# Antibody variants against a helix-turn-helix domain protein

The target is a helix-turn-helix domain protein: MSKVKHKIHYSKLKLARIRAGISQQELSDRSGVPVKSIGNLEQLRRDINRCRVDIVFRLAQALDCSMEDLLDLEKVSYKKG

The starting antibody Fv is: VH: QVQLQESGPGLVKPSETLSLTCTVSGFPVLLYNWHWVRQAPGKGLEWLGVILGNGYTTYNTPFTSRLTISVDTSKNQFSLKLSSVTAADTAVYYCARSYWRGFDHWGQGTLVTVSS VL: EIVLTQSPDFQSVTPKEKVTITCRASQSVDNDLHWYQQKPDQSPKLLIKHASTLVSGIPSRFSGSGSGTDFTLTINSLEAEDAATYYCQQGYRLPVTFGQGTKLEIK

This is the structural model for those sequences.
């Protein structure tokens, strides 16, 4: 029987929310972002890099962090020439 | 540069309401999270609560029935009201800004004495 | 609520010596632990954020270490101006809590 180690990949948003010790509903209440939108972002069904900037701002403020901390900045590439 | 300044009466009678205002300069109050922290004479720091720039508040458990924190974005201020005060509420009151849950800017503090 | 316990409560220290102050959390706060210096009649000043990141403008003799539940603030070569009370603070979960403080005096 082979051993398979399950990798758990969390969005930066989910990790930030869990670290803050609050539920998705609490984050929704604090940020004014609908709880379904938070769920979709955390489950990677929506790309947070393509979110409206004001939504990312409201989530970051509610989590007391910066927008850069919630974006997938490692996916941003700058190509020369 | 961000600066915070507390203002309000330094003497409050028992059973009345303690009211303080923090004036924020150098940055829009809407964009950050704002806290009240107090320190009784000779004692440590006690967190009272936070208000987000959008008005959402969270209060420390002992204060939930007596404490109101509010924000006025037009004046770039946030405020504290603590009702039904006793001598136990005598303290230096600080306003503070958080960023990544640390307090990187503090007001100078204002002593409020609760005495008849 | 997360309780932060500092040790020692008080320490009298000779200049140029190394000082260590500990902060123990009642449950994990990851690296969400911050250190402040407070001199008499002054507001607290942030020294170290997120356990180990030195705040800009703070002398390099200050350093922080730890994660989870056990944290240390170190002053590698104490100067007279470092006489103050030091607090740890967690921001991991509301309510925000502070340690009880460690007062440093110069011998």
């Amino acid at each position: 029987m082979s051993k398979v180690k399950h990798k758990i990949h969390y969005s930066k948003l989910k990790l930030a929310r869990i670290r803050a010790g609050i539920s998705q509903q609490e984050l929704s209440d604090r940020s004014g972002v609908p709880v379904k939108s938070i769920g979709n972002l955390e489950q990677l069904r929506r790309d947070i890099n393509r979110c409206r900037v004001d939504i990312v701002f409201r989530l970051a403020q509610a989590l007391d962090c910066s927008m850069e901390d919630l974006l997938d900045l490692e996916k941003v590439s700058y190509k020369k020439g | 540069q961000v600066q915070l300044q507390e203002s309000g009466p330094g003497l409050v009678k028992p059973s009345e309401t303690l009211s303080l205002t923090c004036t924020v300069s150098g940055f829009p109050v809407l964009l950050y999270n704002w806290h009240w922290v107090r320190q009784a004479p000779g004692k440590g720091l006690e967190w009272l609560g936070v208000i987000l720039g959008n008005g959402y508040t969270t209060y420390n458990t002992p204060f939930t029935s007596r404490l109101t924190i509010s924000v006025d974005t037009s004046k770039n201020q946030f405020s504290l009201k603590l009702s039904s005060v006793t001598a136990a509420d005598t303290a230096v009151y600080y306003c503070a800004r958080s960023y990544w849950r640390g307090f990187d800017h503090w007001g100078q503090g204002t002593l409020v004495t609760v005495s008849s | 609520e997360i309780v932060l316990t500092q040790s020692p409560d008080f320490q009298s220290v000779t200049p140029k010596e190394k000082v260590t102050i500990t902060c123990r959390a009642s449950q994990s706060v990851d690296n969400d632990l911050h250190w402040y210096q407070q001199k008499p009649d002054q507001s607290p000043k942030l020294l170290i954020k997120h356990a180990s990141t030195l705040v800009s403008g703070i002398p390099s003799r200050f350093s922080g270490s730890g994660s989870g539940t056990d944290f240390t603030l170190t002053i590698n070569s104490l100067e007279a101006e470092d006489a103050a009370t030091y607090y740890c603070q967690q921001g991991y979960r509301l309510p925000v809590t502070f340690g009880q403080g460690t007062k440093l005096e110069i011998k």

All structures and binding outcomes here are computer predictions, not measurements.

## CDR-H1 and CDR-L1

Trial 1 puts tyrosine in place of VH Leu31 (numbering each chain sequentially) and ranks about the same as the start. Either side chain at this CDR-H1 position rests against Phe57 on a target helix. VH Leu30 also reaches Phe57 and VH Tyr99 gains a hydrogen bond to target Asp69, but VL Tyr92 loses contact with target Arg19. The starting design remains the current lead.

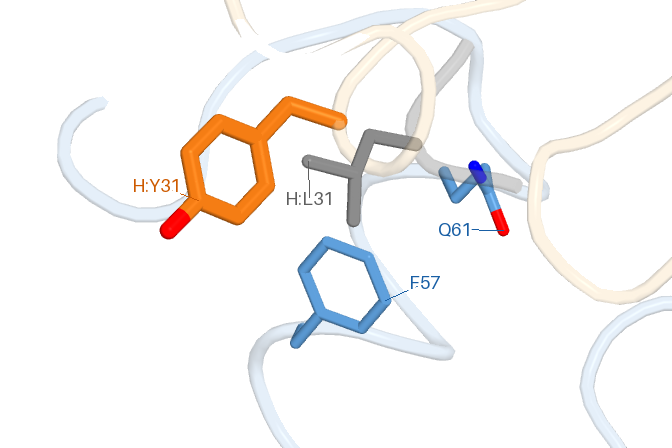
Tyrosine (orange) in place of VH Leu31 (gray), with target Phe57 and Gln61 (blue). The close-ups each come from a single predicted structure, whose polar contacts are dashed; the description keeps to bonds found in a majority of the models.

In trial 2, tryptophan in place of VL Asp30 is predicted to stabilize the complex. The CDR-L1 aspartate only grazes target Arg19, whereas tryptophan lies against this helical residue. A broad aromatic ring is a good partner for arginine's flat, charged end, which may explain the gain. The VH Tyr99 bond to target Asp69 also appears here. This variant becomes the current lead.

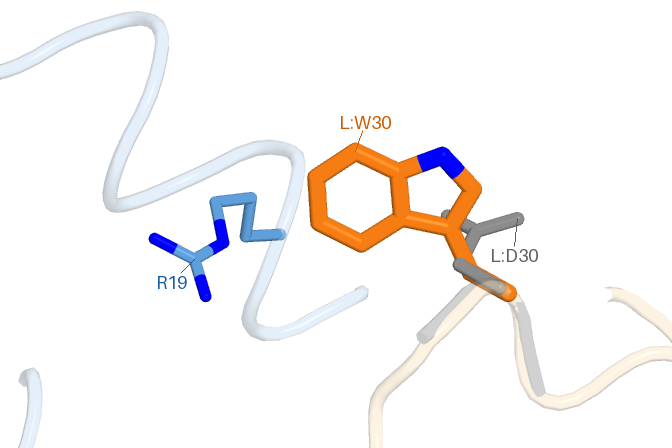
Tryptophan in place of VL Asp30 beside target Arg19, with the old binder overlaid on the new pose.

Trial 3, arginine in place of VH Asn33, ranks far worse. From CDR-H1, the asparagine hydrogen-bonds to target Asp64 and to the backbone of target Gln61. Arginine may be too long for that space, but it cannot be placed reliably, so its contacts are unknown. The mutation is dropped.

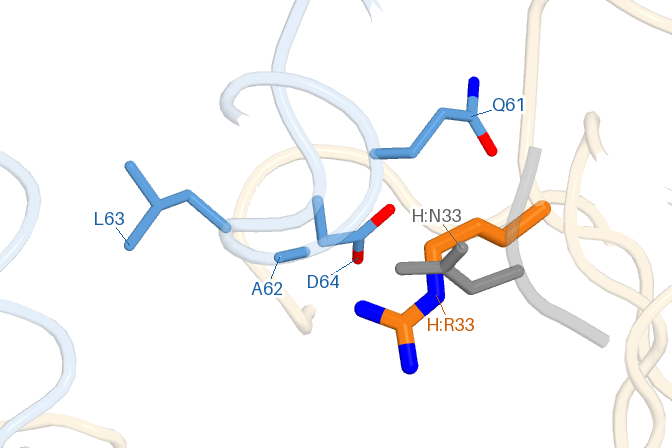
Arginine in place of VH Asn33, with target Gln61, Ala62, Leu63 and Asp64.

## CDR-H3 and the target's Asp64 loop

Glutamine in place of VH Trp100, in trial 4, leaves the ranking essentially unchanged. Tryptophan touches target Ala16, Cys65 and Asp69, hydrogen-bonds to Asp69, and bonds through its backbone to target Asp64. Glutamine retains only the Cys65 contact and a backbone bond to Asp64. Elsewhere, VH Tyr99 loses its contacts and VH Asn33 its bond to Asp64, while VH Arg101 settles against Asp64 and the VH Tyr32 backbone bonds to target Gln61. These shifts may cancel out, and the current lead stands.

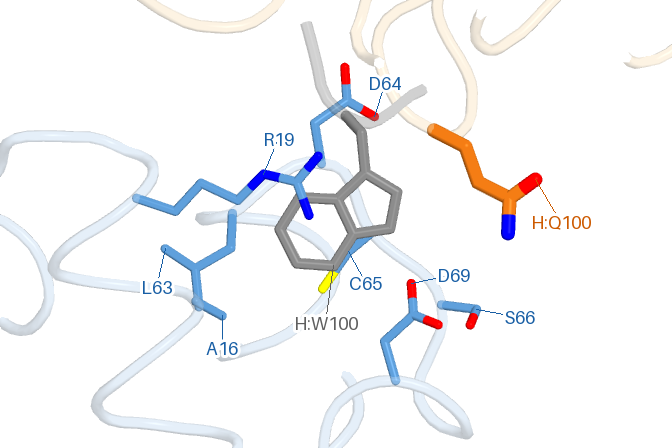
Glutamine in place of VH Trp100, with target residues including Ala16, Asp64, Cys65 and Asp69.

Trial 5 tests lysine in place of VH Trp100 and ranks about level with the current lead. Lysine keeps just a backbone bond to target Asp64. Its neighbors shift much as they do with glutamine, and VL Asp32 forms a salt bridge with target Arg19. Since losing the ring's contacts costs so little, the backbone may matter most at this position. Lysine is not carried forward.

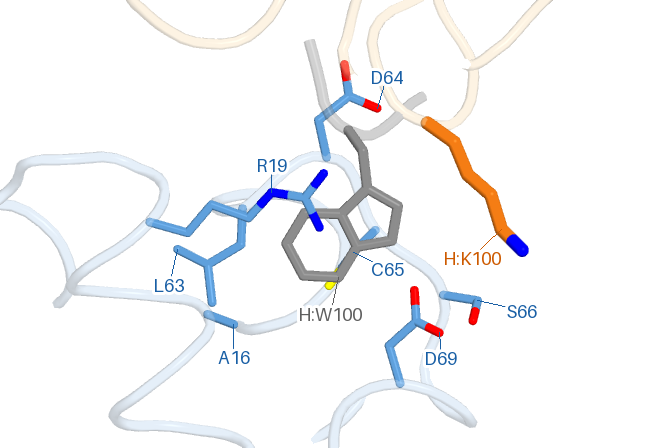
Lysine in place of VH Trp100, with target residues including Arg19, Asp64 and Asp69.

With leucine in place of VH Tyr99, trial 6 is predicted to destabilize the complex. Tyrosine lies against target Cys65 and hydrogen-bonds to target Asp69. Leucine has neither ring nor hydroxyl, and its modelled position is uncertain. The same tyrosine contacts vanish without penalty in trials 4 and 5, so their loss alone does not explain the result. Tyrosine stays.

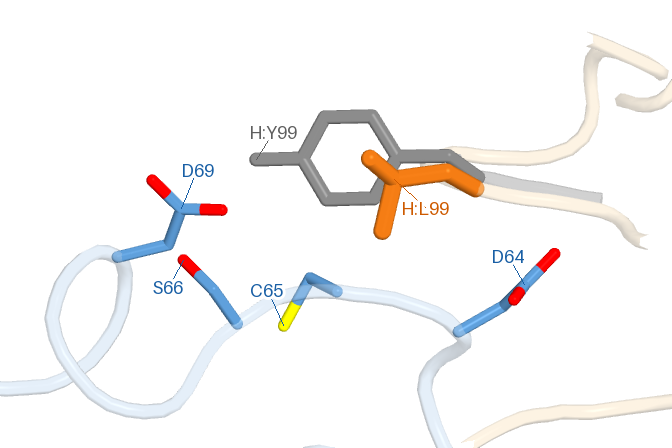
Leucine in place of VH Tyr99, with target Asp64, Cys65, Ser66 and Asp69.

Trial 7, threonine in place of VH Trp100, makes no appreciable difference to the ranking. Like glutamine, threonine gives up target Ala16 and Asp69 but touches target Cys65 and bonds through its backbone to target Asp64. A small, branched side chain therefore seems acceptable too. The current lead is unchanged.

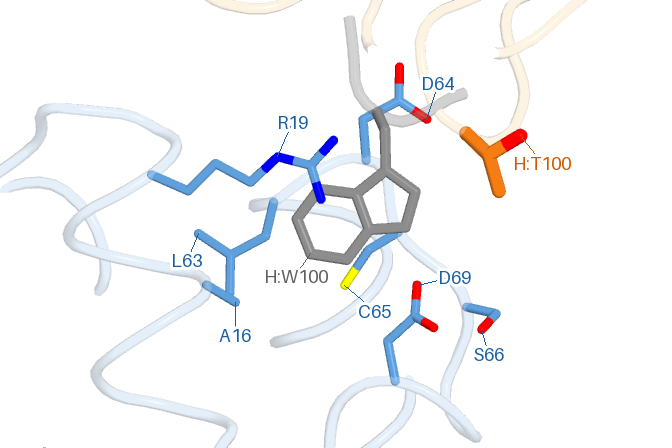
Threonine in place of VH Trp100, with target residues including Ala16, Asp64, Cys65 and Asp69.

## CDR-H1 and the CDR3 loops

Trial 8 puts tyrosine in place of VH Leu31, now alongside VL Trp30, and ranks better. Tyrosine contacts target Phe57 just as leucine does. Meanwhile VH Asn33 comes to rest on target Asp64, and VH Arg101 is no longer near the like charge of target Arg19. Aromatic pairing and reduced repulsion could both help, but the neutral outcome of trial 1 suggests that the benefit depends on the rest of the binder. VH Tyr31 joins the current lead.

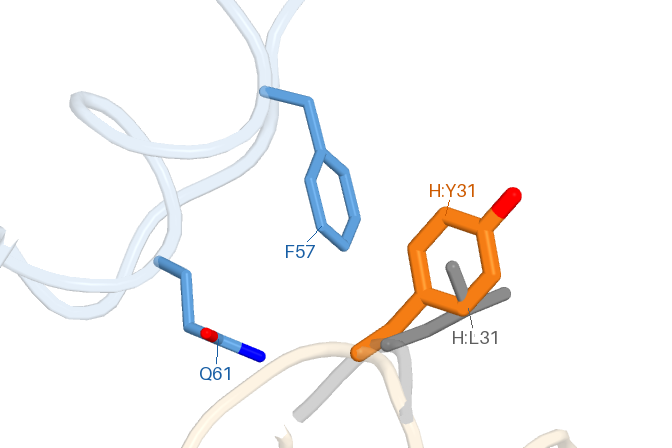
Tyrosine in place of VH Leu31, with target Phe57 and Gln61.

On this background, trial 9 tests threonine in place of VH Trp100 and ranks about the same. Threonine again keeps target Cys65 and a backbone bond to target Asp64 while losing target Ala16 and Asp69. New bonds elsewhere, including VL Arg93 to the backbone of target Ile18, may compensate. The current lead retains tryptophan.

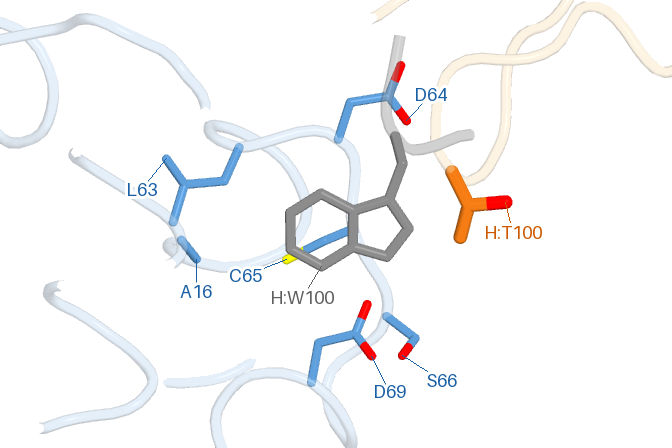
Threonine in place of VH Trp100, with target residues including Asp64, Cys65, Ser66 and Asp69.

In trial 10, leucine in place of VL Tyr92 is predicted to stabilize the complex greatly. The CDR-L3 tyrosine contacts target Arg19 and Gly21, whereas leucine sits against Arg19 and its helical neighbor Ala20. A compact aliphatic group plausibly fits better against alanine's methyl and arginine's hydrocarbon stem. The heavy chain also adjusts: VH Arg101 presses against target Asp64 and bonds to its backbone, VH Trp100 reaches target Ser66, and VH Tyr99 loses its contacts. VL Leu92 enters the current lead.

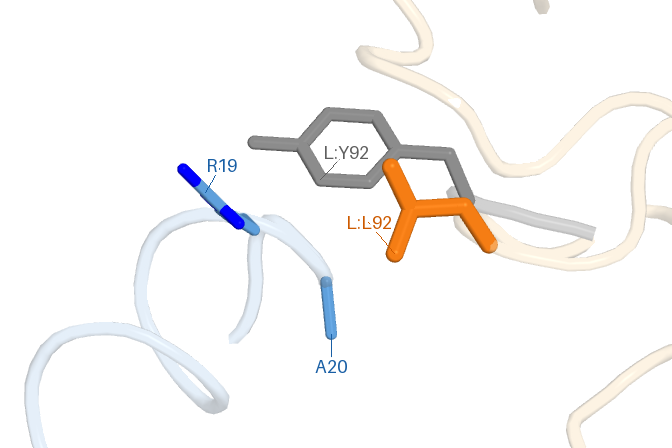
Leucine in place of VL Tyr92 beside target Arg19 and Ala20, with the old binder overlaid on the new pose.

## Polar positions in CDR-H3 and CDR-H2

Aspartate in place of VH Ser98 ranks far worse in trial 11. Serine's hydroxyl hydrogen-bonds to target Asp64, and aspartate replaces that bond with a nearby negative charge, so repulsion is a likely cause. The backbone bonds from VH Trp100 to Asp64 also disappear, as does the contact of VL Leu92 with target Ala20. Serine stays.

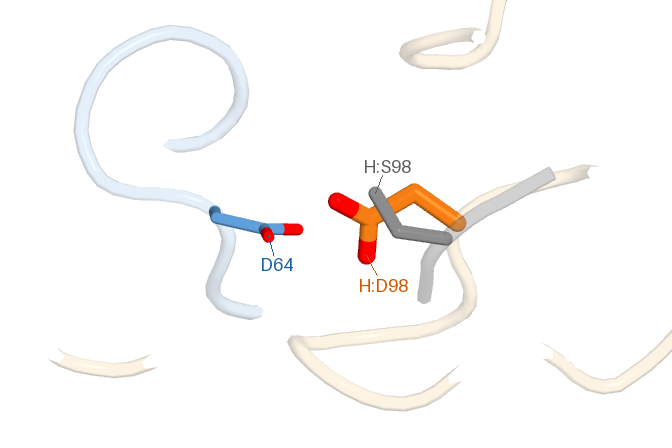
Aspartate in place of VH Ser98, with target Asp64.

Trial 12, asparagine in place of VH Ser98, ranks worse. Like serine, asparagine hydrogen-bonds to target Asp64, but the backbones of VH Trp100 and Asp64 no longer bond to each other. That link is lost harmlessly when Trp100 is replaced, so here it may be a sign of crowding by the larger side chain. Size seems to matter as well as charge, and the mutation is dropped.

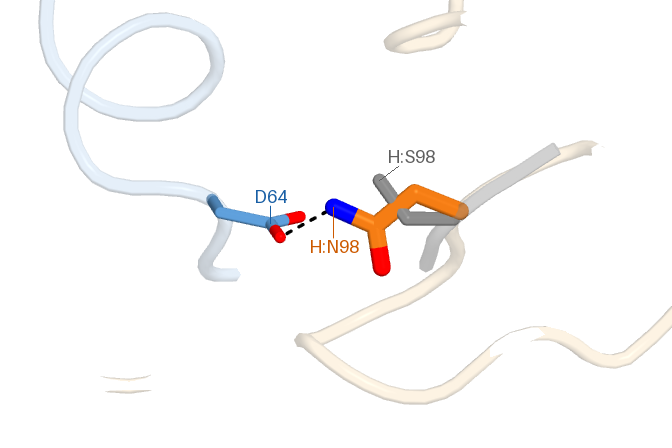
Asparagine in place of VH Ser98, with target Asp64.

Trial 13 puts arginine in place of VH Asn54, and predicted stability hardly moves. Both residues hydrogen-bond from CDR-H2 to the backbone of target Arg30. Arginine also leans on target Arg58, where the added contact may be offset by repulsion between positive charges. The current lead keeps asparagine.

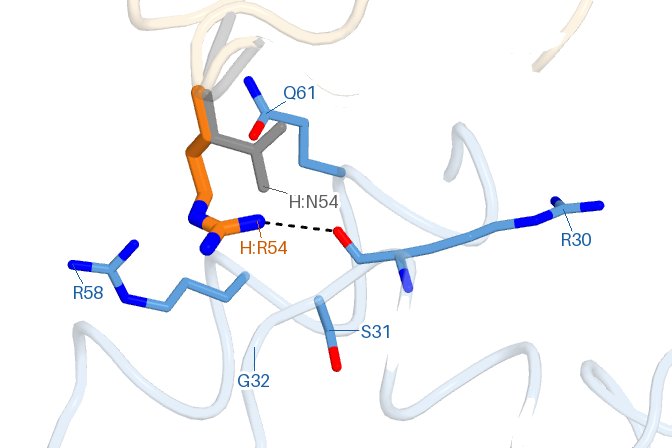
Arginine in place of VH Asn54, with target residues including Arg30 and Arg58.

## CDR-L3 and CDR-H1

In trial 14, glutamate in place of VL Leu92 is predicted to destabilize the complex severely. Glutamate still touches target Arg19 but forms no salt bridge with it, and the contact with target Ala20 is gone. This spot probably rewards nonpolar packing, and an opposite charge nearby need not repay the cost of stripping water from a carboxylate. Leucine is retained.

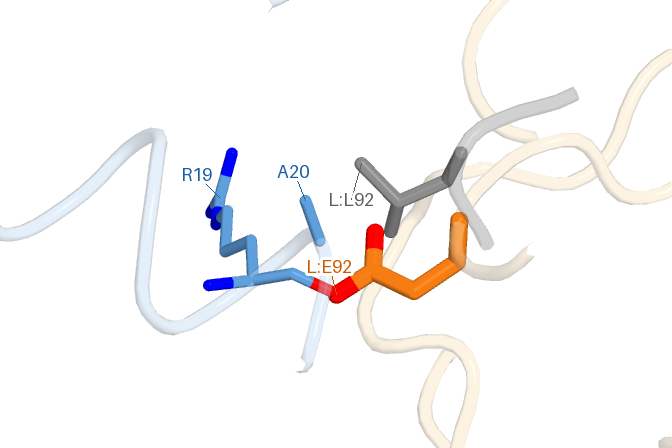
Glutamate in place of VL Leu92, with target Arg19 and Ala20.

Serine in place of VH Asn33 ranks far worse in trial 15. Asparagine bonds to the backbone of target Gln61, while the shorter serine bonds to target Asp64 instead. VH Arg101 loses its packing against Asp64 and its bond to that residue's backbone, and new contacts from VH Tyr32 to target Cys65 and Ser66 apparently do not compensate. Together with trial 3, this suggests that asparagine's particular reach matters. The current lead stands.

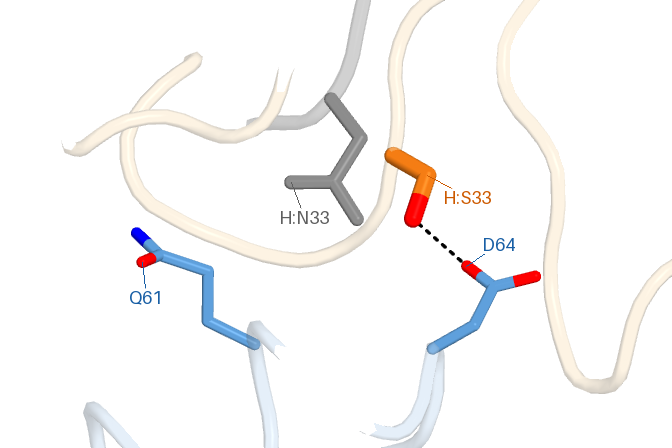
Serine in place of VH Asn33, with target Gln61 and Asp64.

## The whole interface

The best design overall comes from trial 10. It carries VH Tyr31, VL Trp30 and VL Leu92, ranks far better than the start, and has a confidently predicted interface.

Its sequence is: VH: QVQLQESGPGLVKPSETLSLTCTVSGFPVLYYNWHWVRQAPGKGLEWLGVILGNGYTTYNTPFTSRLTISVDTSKNQFSLKLSSVTAADTAVYYCARSYWRGFDHWGQGTLVTVSS VL: EIVLTQSPDFQSVTPKEKVTITCRASQSVWNDLHWYQQKPDQSPKLLIKHASTLVSGIPSRFSGSGSGTDFTLTINSLEAEDAATYYCQQGLRLPVTFGQGTKLEIK

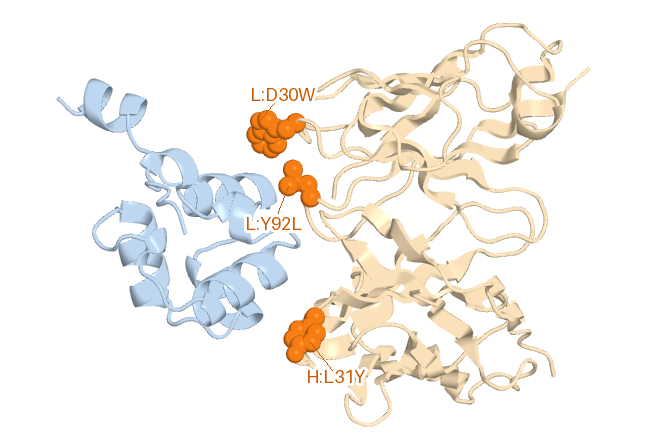
The final complex, with the target in pale blue, the binder in pale orange, and side chains that differ from the start as orange spheres.

The predictions favor a binder that combines nonpolar packing on the target's helices with closely fitted hydrogen bonds around its Asp64 loop. At target Arg19 and Ala20, they prefer a broad aromatic at VL position 30 and a compact hydrophobic residue at VL position 92. Against target Phe57, they favor tyrosine at VH position 31, though only with VL Trp30 present.

The polar center appears to need asparagine at VH position 33 for the target's Gln61 backbone, and a small, neutral hydrogen-bond donor at VH position 98 for its Asp64. VH Arg101 adds bonds to the adjoining target backbone, although no trial tests it. VH position 99 fares better as tyrosine than as leucine, for unclear reasons. There is more freedom at VH position 100, where every variant keeps a backbone bond to target Asp64, and at VH position 54, which accepts asparagine or arginine.

The predictions argue against a negative charge beside target Asp64, against relying on acids at VL position 30 or 92 to engage target Arg19, and against resizing VH Asn33 or enlarging VH Ser98.